Q: The target is a galectin from Diprotodontia, possibly a single domain of it.

Target sequence: MNQEVHLEGLSLQPGARIKVKGFIQAAAKLFRINLGKDEQNIGLHFNPRFNYIGDHNVIVCNSRKGDRWGAEQRETNFPFEDMRTVEVNFIFEGKQFRVKLPNGHEFTFPNRLEMEEINFLSVYGDFYVRRVDFE

Starting binder: MEEPEISEKLLEQLEDAFEIIENIQKQSGGLKRIEIFFSPDEGSKFRVIFERKGNKPKLKIYF

Folding the sequences together gives this model.
């Protein structure tokens, strides 16, 4: 079973905390959580890859401006398993995004687009969203 | 007049979508749109769309 979730017209300010809870599906290959202005302008593309052509258990993060992707940032701390419910926490800090993984590991990703707020969130891939919270 | 058939599984999936939408929309009064697309392994694909036009929320289901 696949699900896609798209949120438009958000106005999340610096300091906002975003919690995404969902179920990682059986034999998952990848999933994606995007935070941005819209689908073409993504400040944080968060892409855990379980098994995707040459990538095994790596989190790939990037940004998108129009049809141009930026440089990848790769994180090898990979706490995800299929058939598990997990919670991923994002903090929009203004100059950067902070990602808190389910195992307590954190990393940051720069706000390359210089977004003043988050207007868009999407989730797709092998991930069934149960809940999204803004704090 | 024809009535749509609603399986117990479809009803459960719709209830899941409504719960997700309710959780999200109550946290942001300015939110314009929530779209949830479902592709079940068996059965029909469908999408549930929540929109706000001005202050008026609308909920639509497409099969």

A: Every structure and outcome here is a computed prediction, and nothing is measured.

Q: The binder's helix residue Ile20 rests against target Arg130. Is predicted binding lower or higher after I20D?

A: Much lower. The binder no longer has a reliable placement on the target. Aspartate might seem a good partner for arginine, but this position probably needs nonpolar bulk against the hydrocarbon part of Arg130. The starting binder remains the working design.

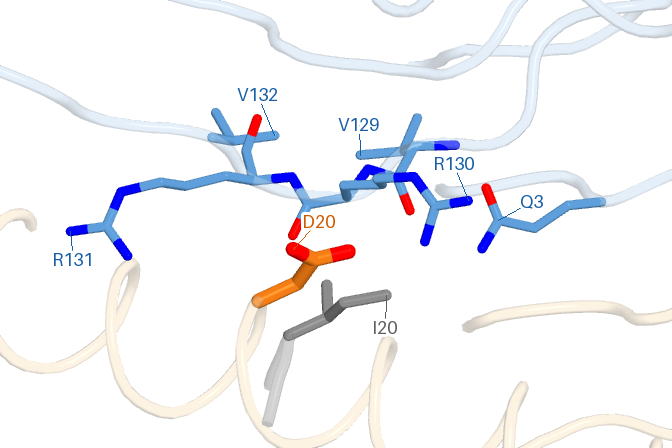
I20D near target Arg130 and Val132, with the old side chain gray, the new one orange and target residues blue. In every panel, a dashed line is a polar contact in that particular model; the text follows the consensus of the predictions, so the two can differ.

Q: Binder Phe38, on the strand, contacts target Gln3 and Tyr128, while Pro40, in the following loop, grazes target Met1. How does F38W+P40L alter the interaction?

A: The predicted interaction is greatly diminished. Trp38 keeps both partners, and both new residues reach target Met1, but binder Asp41 loses its hydrogen bond to the Met1 backbone. Extra bulk or a more flexible loop could be responsible; the two substitutions cannot be separated.

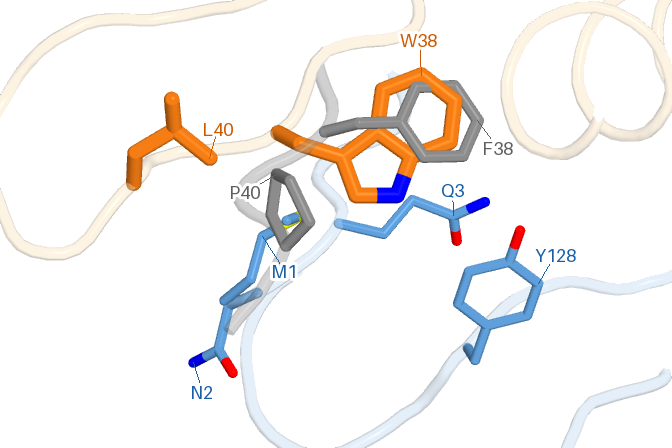
F38W+P40L beside target Met1, Gln3 and Tyr128.

Q: The binder's helix residue Gln27 hydrogen-bonds to the backbone of target Val132 and Phe134 and lies against Asp133 and Phe134. With binder Pro40 also replaced, is Q27M+P40I tighter, looser or the same?

A: Far looser, by prediction. Met27 keeps the packing without the hydrogen bonds, Ile40 finds no lasting contact, and binder Asp41 again lets go of target Met1. Losing the glutamine amide plausibly matters, though either substitution could contribute.

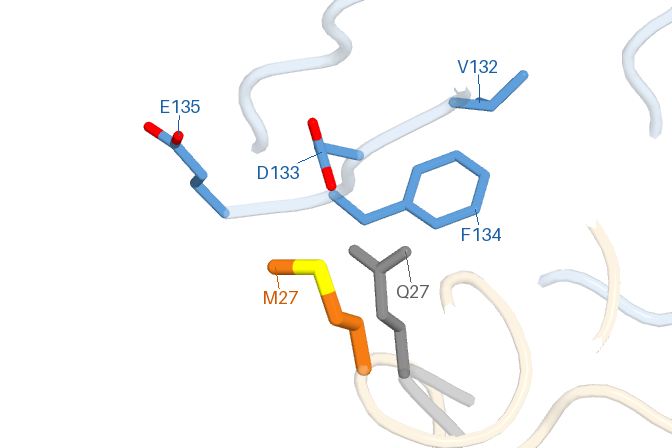
Q27M beside target Val132, Asp133 and Phe134.

Q: Binder Phe37 pairs its strand backbone with target Glu4 and also leans on that residue. Does F37Y improve, impair or maintain binding?

A: It likely maintains binding in the model. Tyr37 keeps those contacts and adds one with target His6, apparently to little benefit. The working design keeps phenylalanine.

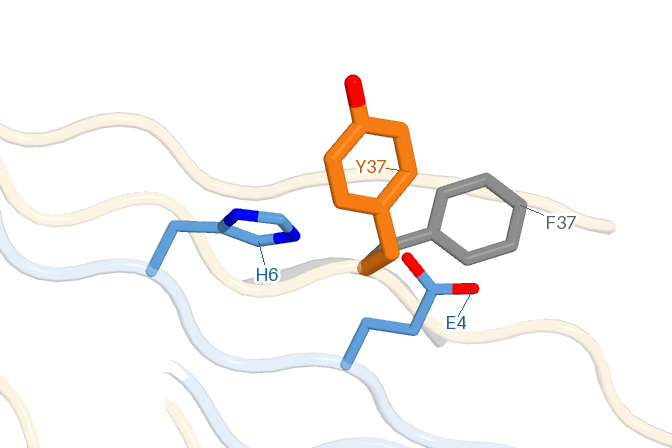
F37Y beside target Glu4 and His6.

Q: The binder's loop residue Leu31 sits against target Leu10. Could L31F cost the binder some grip?

A: No, the predicted grip stays about as before. Phe31 only brushes target Glu8, Gly9 and Leu10, while the binder's helix gains contacts, including a salt bridge from Asp16 to target Arg130. These changes may offset each other, and the substitution is not kept.

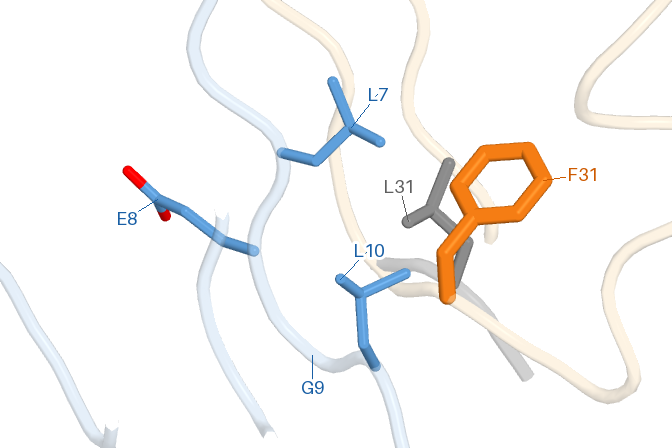
L31F near target Glu8, Gly9 and Leu10.

Q: Q27V replaces only the binder glutamine that bonds to the backbone of target Val132 and Phe134. Does predicted binding go down?

A: Yes, a long way. Val27 touches only target Phe134, and its side chain cannot form hydrogen bonds. New contacts from binder Asp16 and Asn23 do not compensate, which suggests that glutamine's reach and amide group are important here.

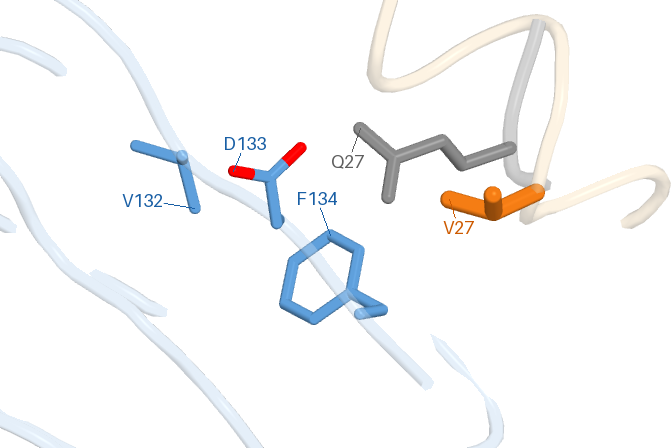
Q27V beside target Val132, Asp133 and Phe134.

Q: The binder's strand residue Arg33 lies against target Glu8, and their backbones share a hydrogen bond. Is binding lower or higher after R33K?

A: Neither; it is predicted to be essentially the same. Lysine preserves both contacts, as seems reasonable for another long, positive side chain beside glutamate. Arginine stays in the working design.

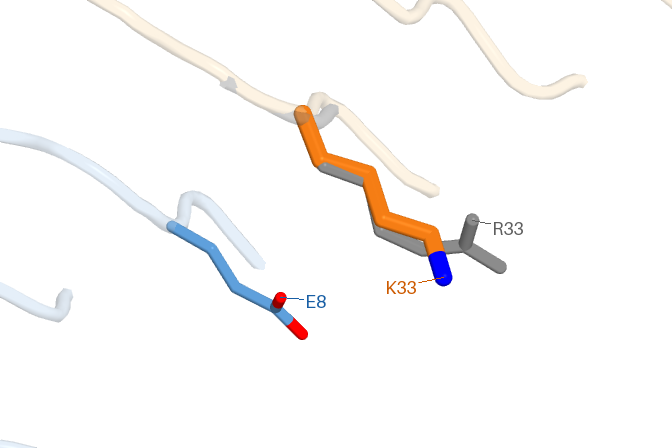
R33K beside target Glu8.

Q: On the binder's strand, Ile34 meets target Leu7 and Phe37 meets target Glu4. What does I34V+F37V do to the interaction?

A: It leaves the modelled interaction about unaltered. Val34 still reaches Leu7, and Val37 keeps the backbone bond to Glu4 but loses the packing. Binder Leu31 also slips off target Leu10. Valine suits strands, which may help preserve the pairing. Neither substitution is carried forward.

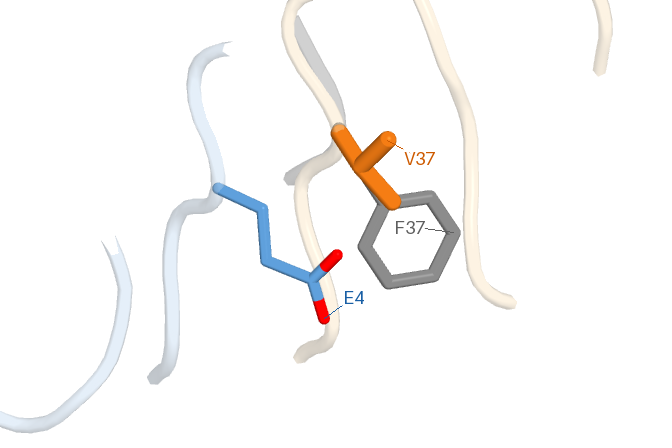
F37V beside target Glu4.

Q: The binder's strand residue Ile36 nestles against target Gln3 and Val5. What is the verdict on I36N: tighter, looser or the same?

A: Much looser in the prediction, with no dependable bound arrangement. Asparagine is polar and less suited to a strand, so it probably removes nonpolar support from Val5 and may unsettle the binder's strand itself.

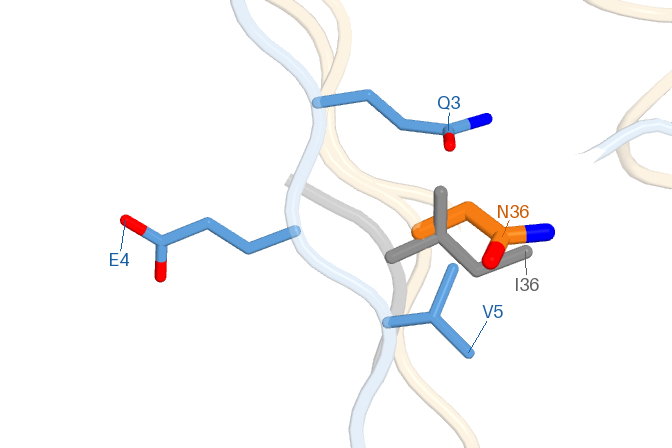
I36N near target Gln3, Glu4 and Val5.

Q: Asn23, on the binder's helix, touches target Arg131 and hydrogen-bonds to target Asp133. Is N23E expected to improve, impair or maintain binding?

A: It is expected to impair binding severely. Glu23 forms a salt bridge with Arg131 but loses the bond to Asp133. Binder Ile24 also loses its packing against target Val132, as does binder Gln27 against target Phe134. A longer, negative side chain near Asp133 may shift the helix.

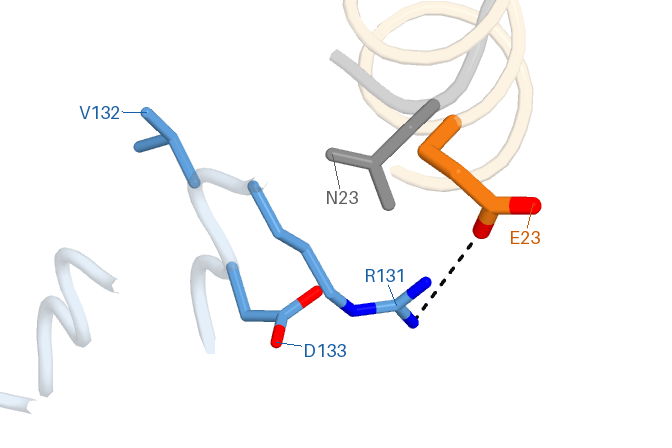
N23E beside target Arg131, Val132 and Asp133.

Q: Binder Phe38 lies against target Gln3 and Tyr128. Could F38Y weaken the binder's hold?

A: No, the predicted hold tightens, and this variant becomes the working design. Tyr38 keeps both partners and adds target Met1. That extra reach may help, although the earlier variant with Trp38 also reaches Met1 and fares badly. Tyrosine perhaps adds the contact without disturbing the neighboring loop.

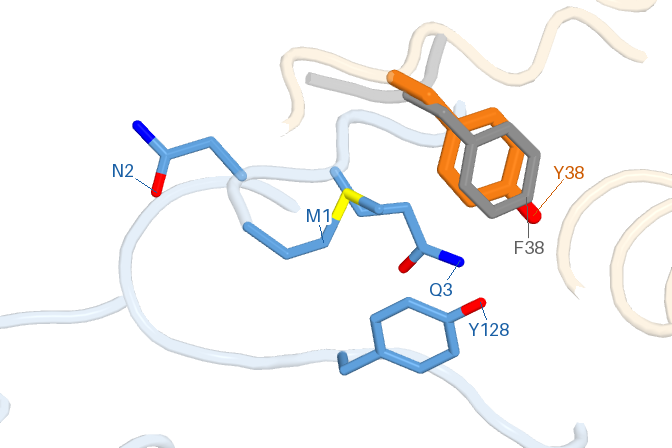
F38Y beside target Met1, Gln3 and Tyr128.

Q: In this new working design, binder Ile34 still contacts target Leu7. After I34H, does binding drop?

A: Yes, predicted binding drops sharply. His34 still touches Leu7, but binder Lys32 loses its backbone bond to target Glu8, and binder Ile24 parts from target Val132. A polar ring probably fits this nonpolar patch poorly, whereas the smaller valine appears tolerated.

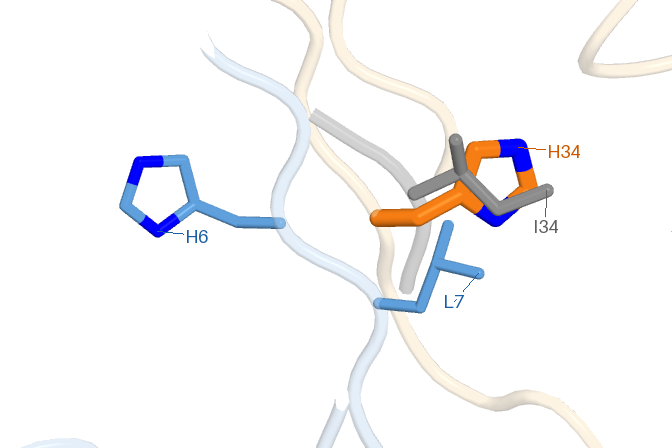
I34H beside target His6 and Leu7.

Q: On the binder's helix, Asp16 now only skims target Tyr128 and Arg130, and Ile20 lightly touches target Gln3, Val129 and Arg130. Is binding lower or higher after D16E+I20E?

A: Far lower by prediction, and no convincing complex emerges. The resemblance to I20D suggests that negative charge at position 20 is the trouble, although Glu16 may contribute.

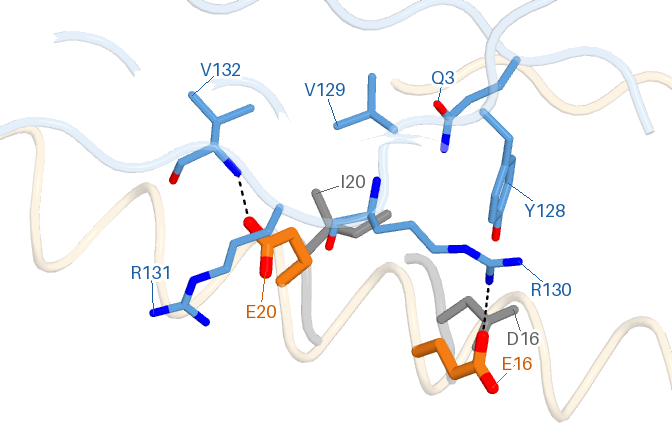
D16E+I20E near target Gln3, Tyr128, Val129 and Arg130.

Q: How does L31I, at the binder's loop contact with target Leu10, change the interaction?

A: The computed interaction is essentially unchanged. Ile31 also settles against Leu10, so a similar nonpolar side chain seems to serve equally well. The working design retains leucine.

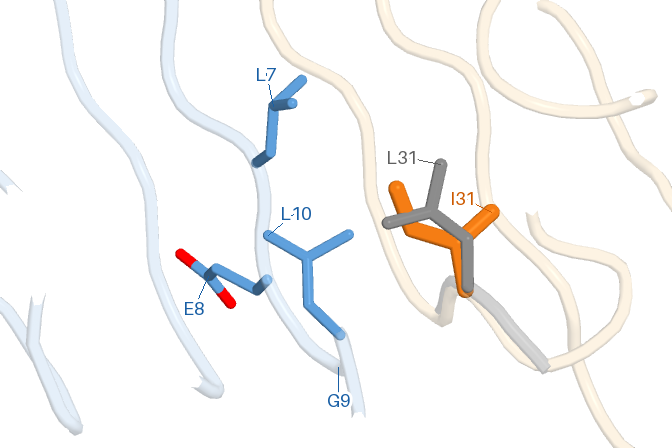
L31I near target Leu7 and Leu10.

Q: Binder Phe37 contacts target Glu4 through packing and a backbone bond, and binder Ser39 pairs backbones with target Asn2. Is F37L+S39T tighter, looser or the same?

A: Tighter, according to the prediction, and both substitutions join Tyr38 in the working design. Leu37 and Thr39 make the same contacts as their predecessors, so the contacts do not explain the gain. Threonine's preference for strands might help, but neither substitution can be credited alone.

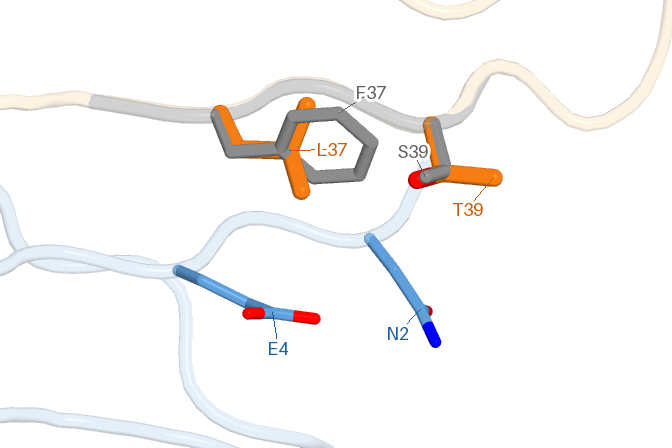
F37L+S39T beside target Asn2 and Glu4.

Q: Binder Arg33 pairs with target Glu8 and rests against it. Would R33P improve, impair or maintain binding?

A: It is predicted to impair binding greatly. Pro33 keeps both contacts, but binder Lys32 loses its backbone bond to Glu8 and bonds to target Gly9 instead, while binder Leu31 leaves target Leu10. Proline's constrained backbone probably distorts this end of the strand.

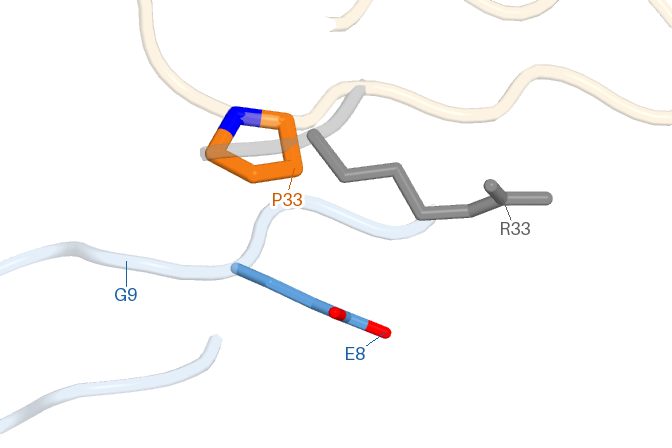
R33P beside target Glu8 and Gly9.

Q: The binder's strand residue Glu35 shares a backbone hydrogen bond with target His6. Could E35L loosen the grip?

A: No, the modelled grip stays much as it is. Leu35 keeps the bond and adds packing against His6, which suggests that the backbone matters more than the side chain here. The substitution is not adopted.

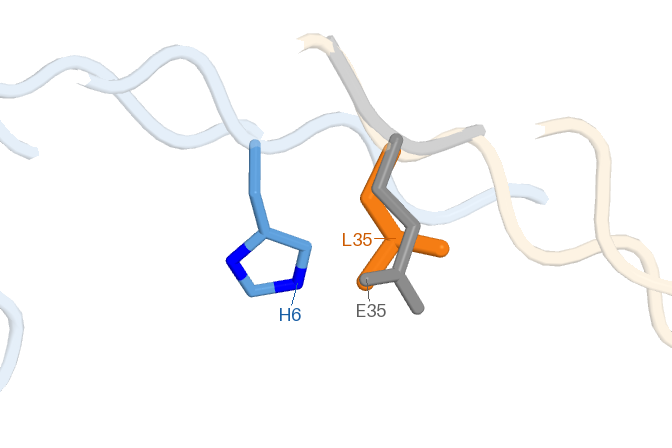
E35L beside target His6.

Q: Binder Gln27 bonds to the backbone of target Val132 and Phe134, and binder Ile34 sits on target Leu7. After Q27I+I34L, does binding go down?

A: Yes, predicted binding falls steeply. Leu34 still meets Leu7, but Ile27 retains only a nonpolar contact with Phe134. The missing hydrogen bonds are a likely cause, as with Q27V, though a cost from Leu34 cannot be excluded.

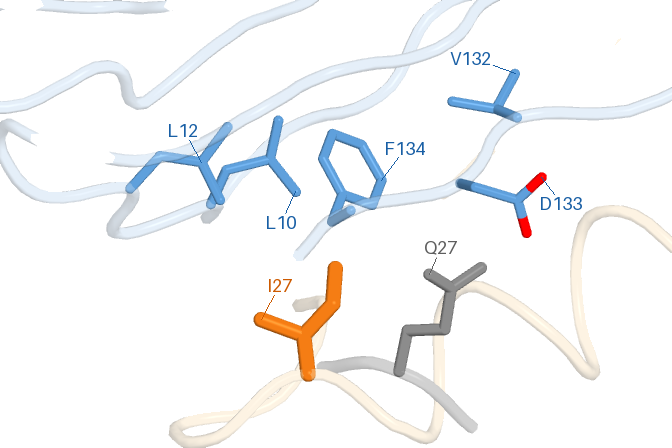
Q27I near target Val132, Asp133 and Phe134.

Q: Which design is best overall?

A: The one carrying F37L+F38Y+S39T. It is predicted to bind far better than the starting binder, and its interface is modelled with confidence.

Final binder: MEEPEISEKLLEQLEDAFEIIENIQKQSGGLKRIEILYTPDEGSKFRVIFERKGNKPKLKIYF

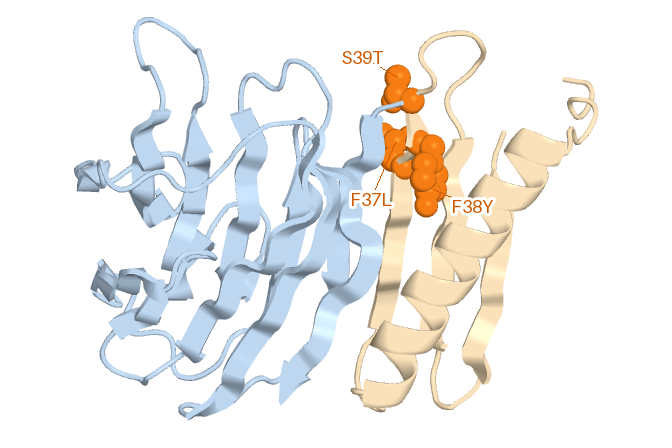
The final complex, with the target pale blue, the binder pale orange and the side chains of F37L+F38Y+S39T as orange spheres.

Q: What does this target want from a binder?

A: The predictions favor a binder strand that pairs with the target from Asn2 to Glu8, through the backbone of binder positions 32, 33, 35, 37 and 39. Side chains at 33, 35 and 37 have some freedom. Tyr38 is favored against target Met1, Gln3 and Tyr128, flanked by Leu37 and Thr39 as a pair.

They also favor aliphatic binder residues: Ile20 on target Arg130, Ile24 and Ile34 on target Leu7, and Ile36 on target Val5, with more latitude at position 31 near target Leu10. On the binder's helix, Gln27 supplies an amide for the backbone of target Val132 and Phe134, and neutral Asn23 is preferred to glutamate beside target Arg131.

The predictions argue against acidic residues at binder positions 20 and 23, polar replacements at 34 and 36, nonpolar replacements at 27, and proline at 33. Keeping Pro40 looks prudent, though it is only ever replaced alongside another substitution. An added salt bridge or packing contact does not by itself mean better predicted binding.